The target was a GH25 family lysozyme from Clostridium.

Target sequence: MRGIDISMHNGNINFDSVKNAGYDVVIIKATEGVQYVDPFLGQHYNGAKAAGLNIGFYHFMSEKTDPSQQAVDFWNSIKDKQFNVMPCLDIETNSWGRSSNQITDRCLEFLNKFKALSGLSCM

Starting nanobody, numbered sequentially along the chain: DVQLQESGGGSVQAGGSLTLSCTASGLDVRSTVLGWYRQAPGKERELIATILPNGNTAYKDSVQGRFIITRDNTGDNTKSTVTLQMNRLKPEDTAVYYCNTYDRREEEQTWGQGTRVTVSS

Here is the predicted structure of the unmutated complex.
Amino acid sequence: MRGIDISMHNGNINFDSVKNAGYDVVIIKATEGVQYVDPFLGQHYNGAKAAGLNIGFYHFMSEKTDPSQQAVDFWNSIKDKQFNVMPCLDIETNSWGRSSNQITDRCLEFLNKFKALSGLSCM
Amino acid sequence: DVQLQESGGGSVQAGGSLTLSCTASGLDVRSTVLGWYRQAPGKERELIATILPNGNTAYKDSVQGRFIITRDNTGDNTKSTVTLQMNRLKPEDTAVYYCNTYDRREEEQTWGQGTRVTVSS
Repeated sequence: MRGIDISMHNGNINFDSVKNAGYDVVIIKATEGVQYVDPFLGQHYNGAKAAGLNIGFYHFMSEKTDPSQQAVDFWNSIKDKQFNVMPCLDIETNSWGRSSNQITDRCLEFLNKFKALSGLSCM
Repeated sequence: DVQLQESGGGSVQAGGSLTLSCTASGLDVRSTVLGWYRQAPGKERELIATILPNGNTAYKDSVQGRFIITRDNTGDNTKSTVTLQMNRLKPEDTAVYYCNTYDRREEEQTWGQGTRVTVSS
């Protein structure tokens, strides 16, 4: 199964072209930090669904804000959508200089809260 | 603190044009996503157009080709004017339009007060 990750930085996407290029899965950015939904979440979801692609979502982890609240916002953004790929947590920065243990603790907090809210695992 | 001033709303006949303007200050233009949202009566607020710090734009499908978002940055990267040129307006474009800023570095989002657009058939 071949997949791509997408967000507002991709803009409008022709999902039939994505499917014709041999991709089976799109992982759509839903949220970042707290209180910010990716501006293109709805358009990307509707387009991918209409093209019959497998759909997953990801959350971009903020270093600043509470991991549990980030999990709440992530789940709230996707809970009413149809998806068949395990939700993903995206951690790409360490501007605050945290240790590996501190980063792991923040990730576990997010993952545990997400599981408690949704009953689903997140990777 | 980000300060937003919106203008340009009003009433127009179907097929007409309007230009919305939003002057934003107190922001870092290099990390701030600018956009226009709208809320029709009884509907949820929806994204219309966005313009990223690198100049890339994206549009809701129903306005693609009719609406044009632009930004003009000034003031040592602390000010921007974001404009929405709305052409070939339809009655379904009737809504309150909101300017939005999101500073990705500071994780700060700011909304304008909204400007009403009414399109008569």

All structures and changes in binding described here were computed, not measured.

## Positions 50 and 58

The first variant changed threonine 50 to isoleucine and alanine 58 to proline in the binder's CDR2. Both original residues rested against the target's Phe40. This variant was predicted to engage the target much more strongly than the starting design, and both edits were kept.

Ile50 reached the target's Met8 and Pro39 as well as Phe40, while Pro58 met Gly11 and Phe40. The binder's Asp61 gained packing and a backbone hydrogen bond with target Gln43. Fuller nonpolar coverage around Phe40 probably helped, though neither edit could be credited alone.

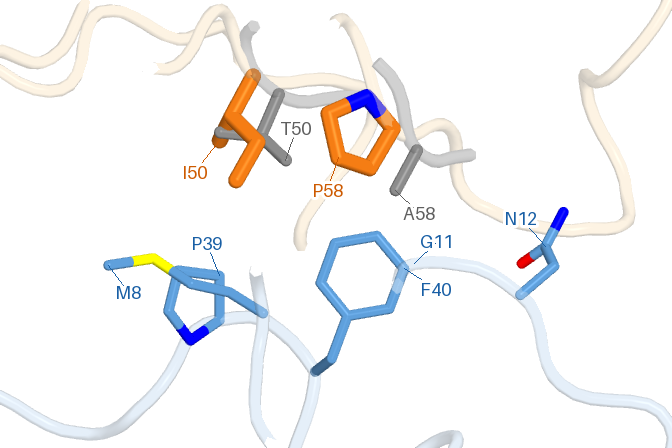
Threonine 50 to isoleucine and alanine 58 to proline, with old side chains gray, new ones orange, and target Met8, Gly11, Pro39 and Phe40 blue. Here and below, any dashes link polar atoms that lie close in one sampled model; the description keeps to bonds found in a majority of the models.

## Positions 102 and 106

In CDR3, tyrosine 102 to leucine was paired with glutamate 106 to tyrosine. Tyr102 lay against the target's Glu32 and Tyr36 and hydrogen-bonded to Glu32; Glu106 made a backbone hydrogen bond with target Lys64. The pair strongly disfavored predicted binding and was dropped.

The variant could not be placed reliably on the target. Losing an aromatic ring beside Tyr36, or a negative charge near Lys64, could have been responsible.

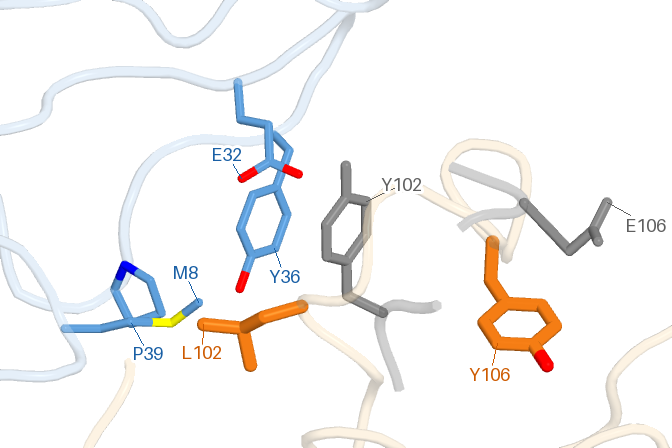
Tyrosine 102 to leucine and glutamate 106 to tyrosine, overlaid on the earlier pose near target Glu32 and Tyr36.

## Position 107

Changing glutamate 107 to aspartate shortened a CDR3 side chain that hydrogen-bonded to the target's Ser62 and leaned on Lys64. Following this edit, the complex showed improved predicted binding, and the variant became the best design so far.

Asp107 nestled against target Gly33, Ser62 and Thr65, hydrogen-bonding to Thr65 and the backbone of Val34. The binder's Glu106 traded its backbone bond with Lys64 for a salt bridge, Tyr102 lost its hydrogen bond to Glu32, and Asp61 stopped packing against Gln43. The shorter side chain seemed to position its carboxylate well enough between these target loops to outweigh the losses.

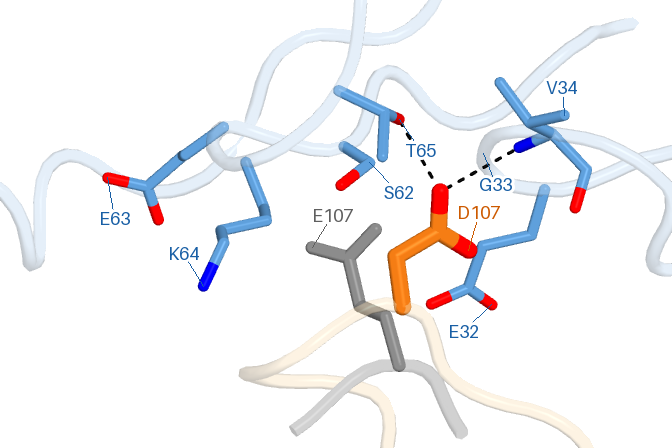
Glutamate 107 to aspartate among target Gly33, Val34, Ser62, Lys64 and Thr65.

## Positions 52 and 104

Leucine 52 to valine in CDR2 came with arginine 104 to glutamate in CDR3. Leu52 touched the target's Met8 and His9. Arg104 packed and formed a salt bridge with target Glu32, while lying near the similarly charged Lys29. The predicted effect was a large impairment, and neither edit stayed.

No dependable complex emerged. Valine may have been too short, and glutamate may have repelled Glu32.

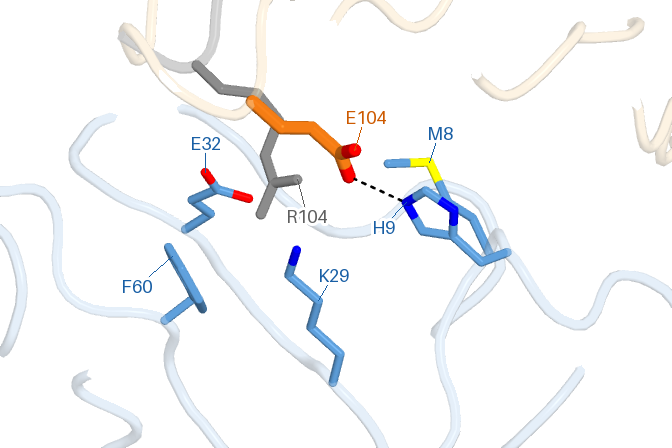
The arginine 104 to glutamate edit near target His9, Lys29 and Glu32.

## Position 104

Arginine 104 to glutamate was then made alone, reversing the charge of the binder's partner for target Glu32. It hurt predicted binding badly and was discarded.

Glu104 touched the target's Met8 and hydrogen-bonded to His9, but the salt bridge was gone. The binder's Asp107 lost its Val34 backbone bond and its packing on Gly33 and Ser62, ending up near the negative Glu32. New hydrogen bonds from Asp107 to Ser62 and from Tyr102 to Glu32 did not compensate. Pairing with Glu32 apparently mattered more than relieving repulsion from Lys29.

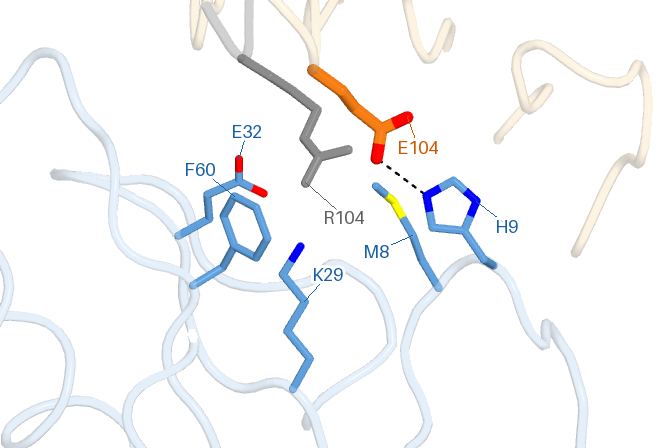
Arginine 104 to glutamate beside target Met8, His9, Lys29 and Glu32.

## Positions 50 and 107

Isoleucine 50 to alanine trimmed the binder residue covering target Met8, Pro39 and Phe40. Aspartate 107 to leucine accompanied it, replacing the group bonded to target Val34 and Thr65. The variant was predicted to bind far more weakly than the best design so far and was set aside.

Its placement was uncertain. Alanine would cover less nonpolar surface and leucine's side chain cannot hydrogen-bond, so either edit could have contributed.

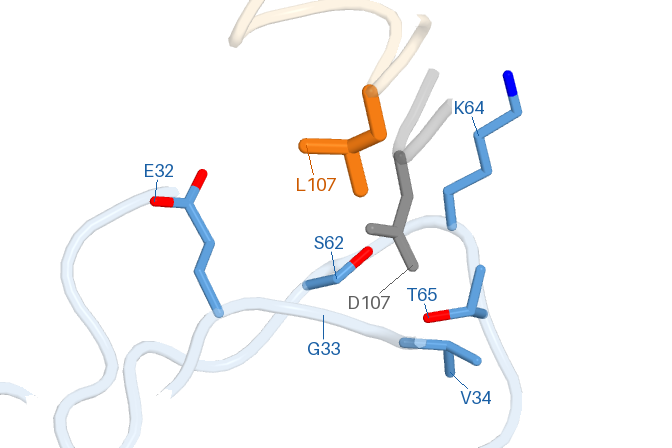
The aspartate 107 to leucine edit near target Gly33, Val34, Ser62 and Thr65.

## Position 107 with lysine

Aspartate 107 to lysine put a long, positive side chain where the binder had fitted against target Gly33, Ser62 and Thr65. This edit heavily disfavored predicted binding and was not kept.

The prediction gave no trustworthy arrangement. Lysine cannot accept hydrogen bonds as a carboxylate does, and it may also have been repelled by the target's Lys64.

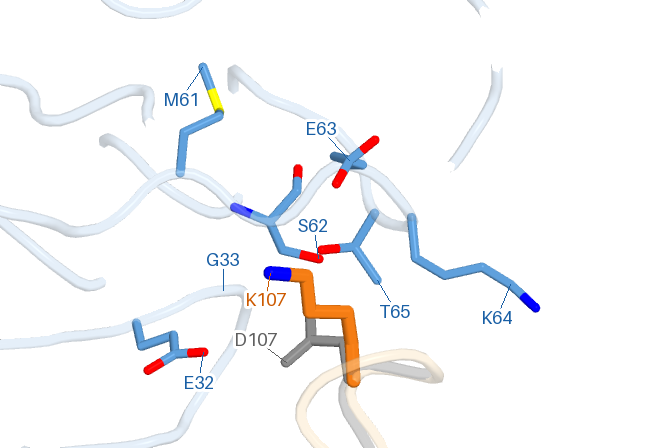
Aspartate 107 to lysine, overlaid on the earlier pose near target Ser62, Lys64 and Thr65.

## Position 107 with alanine

Aspartate 107 to alanine removed the binder carboxylate that bonded to target Val34 and Thr65. Afterward, predicted binding was greatly impaired, so aspartate stayed.

Ala107 touched only the target's Lys64, and a restored hydrogen bond between binder Tyr102 and target Glu32 did not make up the difference. Since even a small replacement failed, the site probably needed aspartate's polar contacts as well as its compact size.

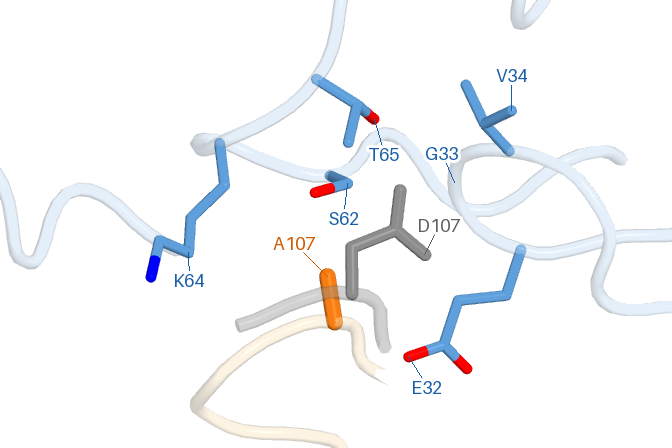
Aspartate 107 to alanine beside target Val34, Lys64 and Thr65.

## Position 102

Tyrosine 102 to leucine was next made by itself, replacing the binder ring that lay against target Glu32 and Tyr36. The predicted result was a severe impairment, and the edit was dropped.

No reliable complex was found. Tyr102 had no hydrogen bond to Glu32 in the best design so far, so its value probably lay in a broad, flat packing surface that leucine lacks.

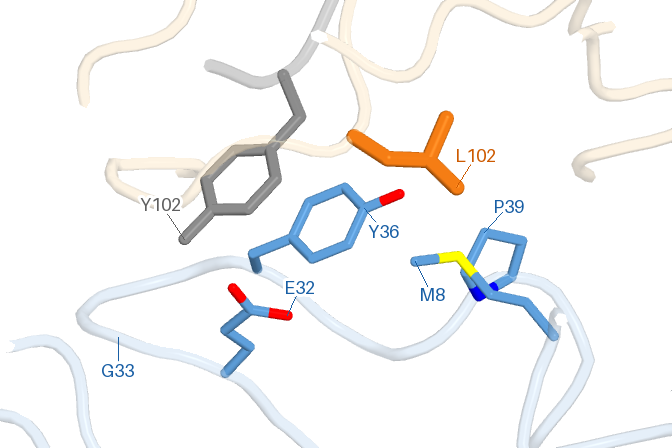
Tyrosine 102 to leucine, overlaid on the earlier pose near target Glu32 and Tyr36.

## Positions 52 and 104 with phenylalanine and glutamine

Leucine 52 to phenylalanine enlarged the binder's contact residue for target Met8 and His9, while arginine 104 to glutamine neutralized its partner for Glu32. Together they did great harm to predicted binding and were abandoned.

How this variant sat was unresolved. Losing the salt bridge could have sufficed, leaving phenylalanine's own effect unknown.

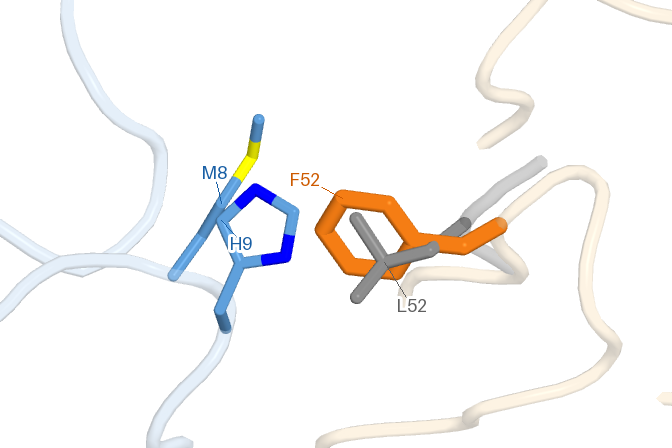
The leucine 52 to phenylalanine edit, overlaid on the earlier pose beside target Met8 and His9.

## Position 109

Glutamine 109 to tryptophan altered a CDR3 residue resting against the target's Tyr36. The variant's predicted binding fell far below that of the best design so far, and glutamine was retained.

There were no dependable contacts to explain this. Tryptophan can pack well with tyrosine, but may have been too bulky here.

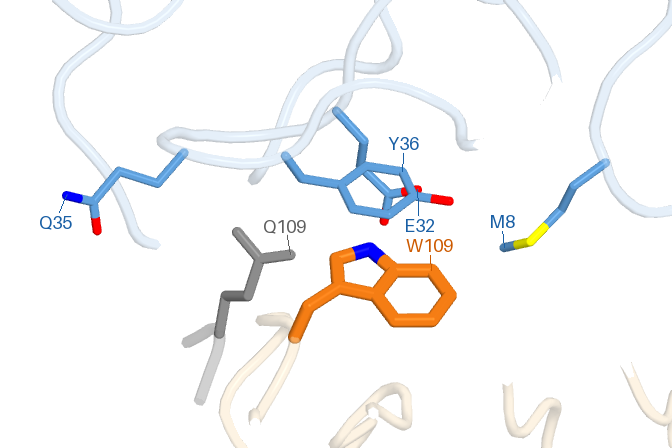
Glutamine 109 to tryptophan near target Gln35 and Tyr36.

## Positions 59 and 107

Tyrosine 59 to glutamate in CDR2 was combined with aspartate 107 to asparagine. Tyr59 made a backbone hydrogen bond with target Asn12, and Asp107 bonded to Val34 and Thr65. The combination strongly disfavored predicted binding and was not carried forward.

The binder's position was indeterminate. Asparagine keeps aspartate's size without its charge, which may have weakened those bonds, but losing Tyr59's ring could also have unsettled the nanobody.

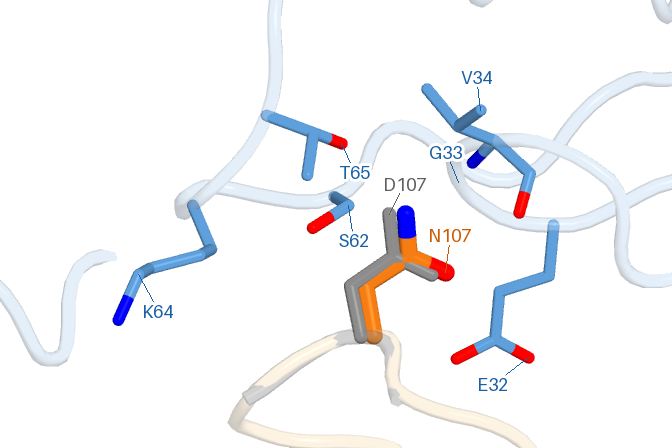
The aspartate 107 to asparagine edit, overlaid on the earlier pose near target Val34 and Thr65.

## Positions 102 and 107

Tyrosine 102 to arginine and aspartate 107 to glycine replaced the binder's ring against target Glu32 and Tyr36 and its carboxylate at Val34 and Thr65. Following these edits, the complex showed much poorer predicted binding, and both were dropped.

No convincing structure resulted. Any attraction between arginine and Glu32 apparently could not offset the loss of two useful side chains.

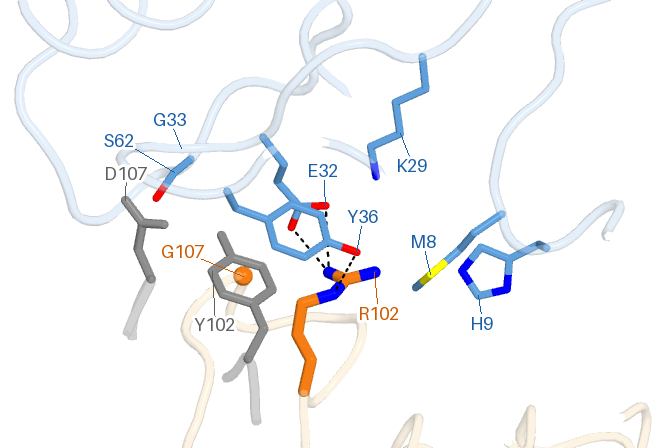
Tyrosine 102 to arginine and aspartate 107 to glycine near target Glu32, Gly33, Tyr36 and Ser62.

## Positions 58 and 105

Proline 58 to valine was paired with arginine 105 to glutamate. Pro58 sat against target Gly11 and Phe40, whereas Arg105 in CDR3 only grazed Lys64, Ser95 and Trp96. The prediction was a major impairment, and neither edit was kept.

The variant had no well-defined placement. Proline's rigidity may have mattered, but the charge reversal could not be excluded as a cause.

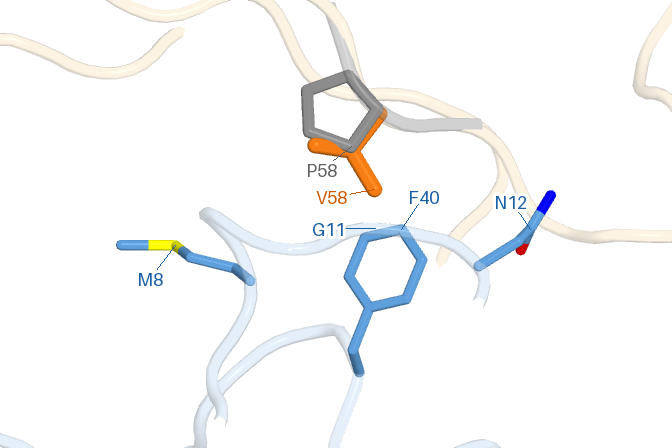
The proline 58 to valine edit, overlaid on the earlier pose near target Gly11 and Phe40.

## Position 104 with glycine

Arginine 104 to glycine deleted the binder side chain paired with target Glu32. It hurt predicted binding greatly and was discarded.

The complex could not be modelled with confidence. Glycine added no negative charge, suggesting that losing arginine's salt bridge and packing was damaging in itself, though a looser loop may have contributed.

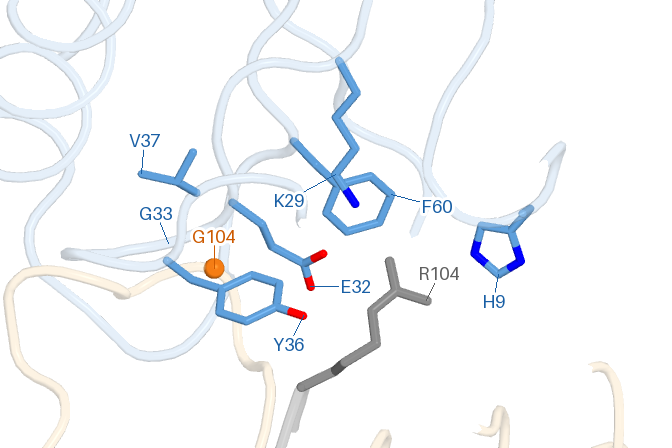
Arginine 104 to glycine, overlaid on the earlier pose near target Lys29 and Glu32.

## The resulting design

The best design overall carried threonine 50 to isoleucine, alanine 58 to proline and glutamate 107 to aspartate. It was predicted to bind far better than the start, with moderate confidence in its interface.

Final sequence: DVQLQESGGGSVQAGGSLTLSCTASGLDVRSTVLGWYRQAPGKERELIAIILPNGNTPYKDSVQGRFIITRDNTGDNTKSTVTLQMNRLKPEDTAVYYCNTYDRREDEQTWGQGTRVTVSS

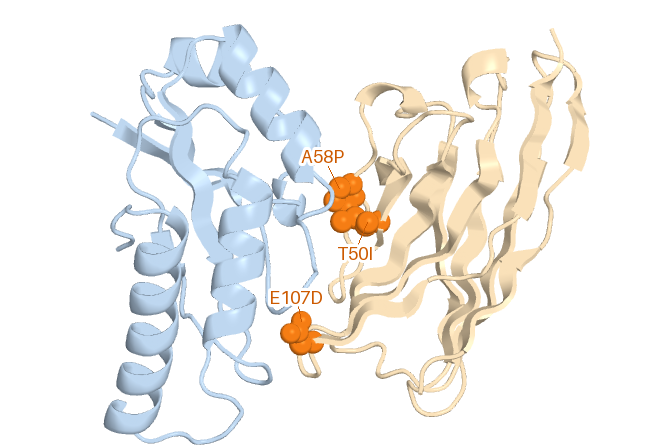
The final complex, with the target pale blue, the binder pale orange and the changed side chains as orange spheres.

The predictions favored nonpolar coverage of the target's Met8, Pro39 and Phe40, supplied by binder Ile50 and Pro58 alongside Val33, Leu47 and Leu52. Leu52 was only changed in pairs, so its requirements remained open. Binder Tyr59, Asp61 and Gln64 added hydrogen bonds to target Asn12.

In CDR3, they favored an aromatic ring at 102 against target Tyr36, a long positive side chain at 104 for Glu32, and a short carboxylate at 107 for Thr65 and the Val34 backbone. Binder Glu106 paired with target Lys64 but was never tested alone. The predictions argued against leucine at 102, removing or reversing the charge at 104 or 107, and tryptophan's bulk at 109.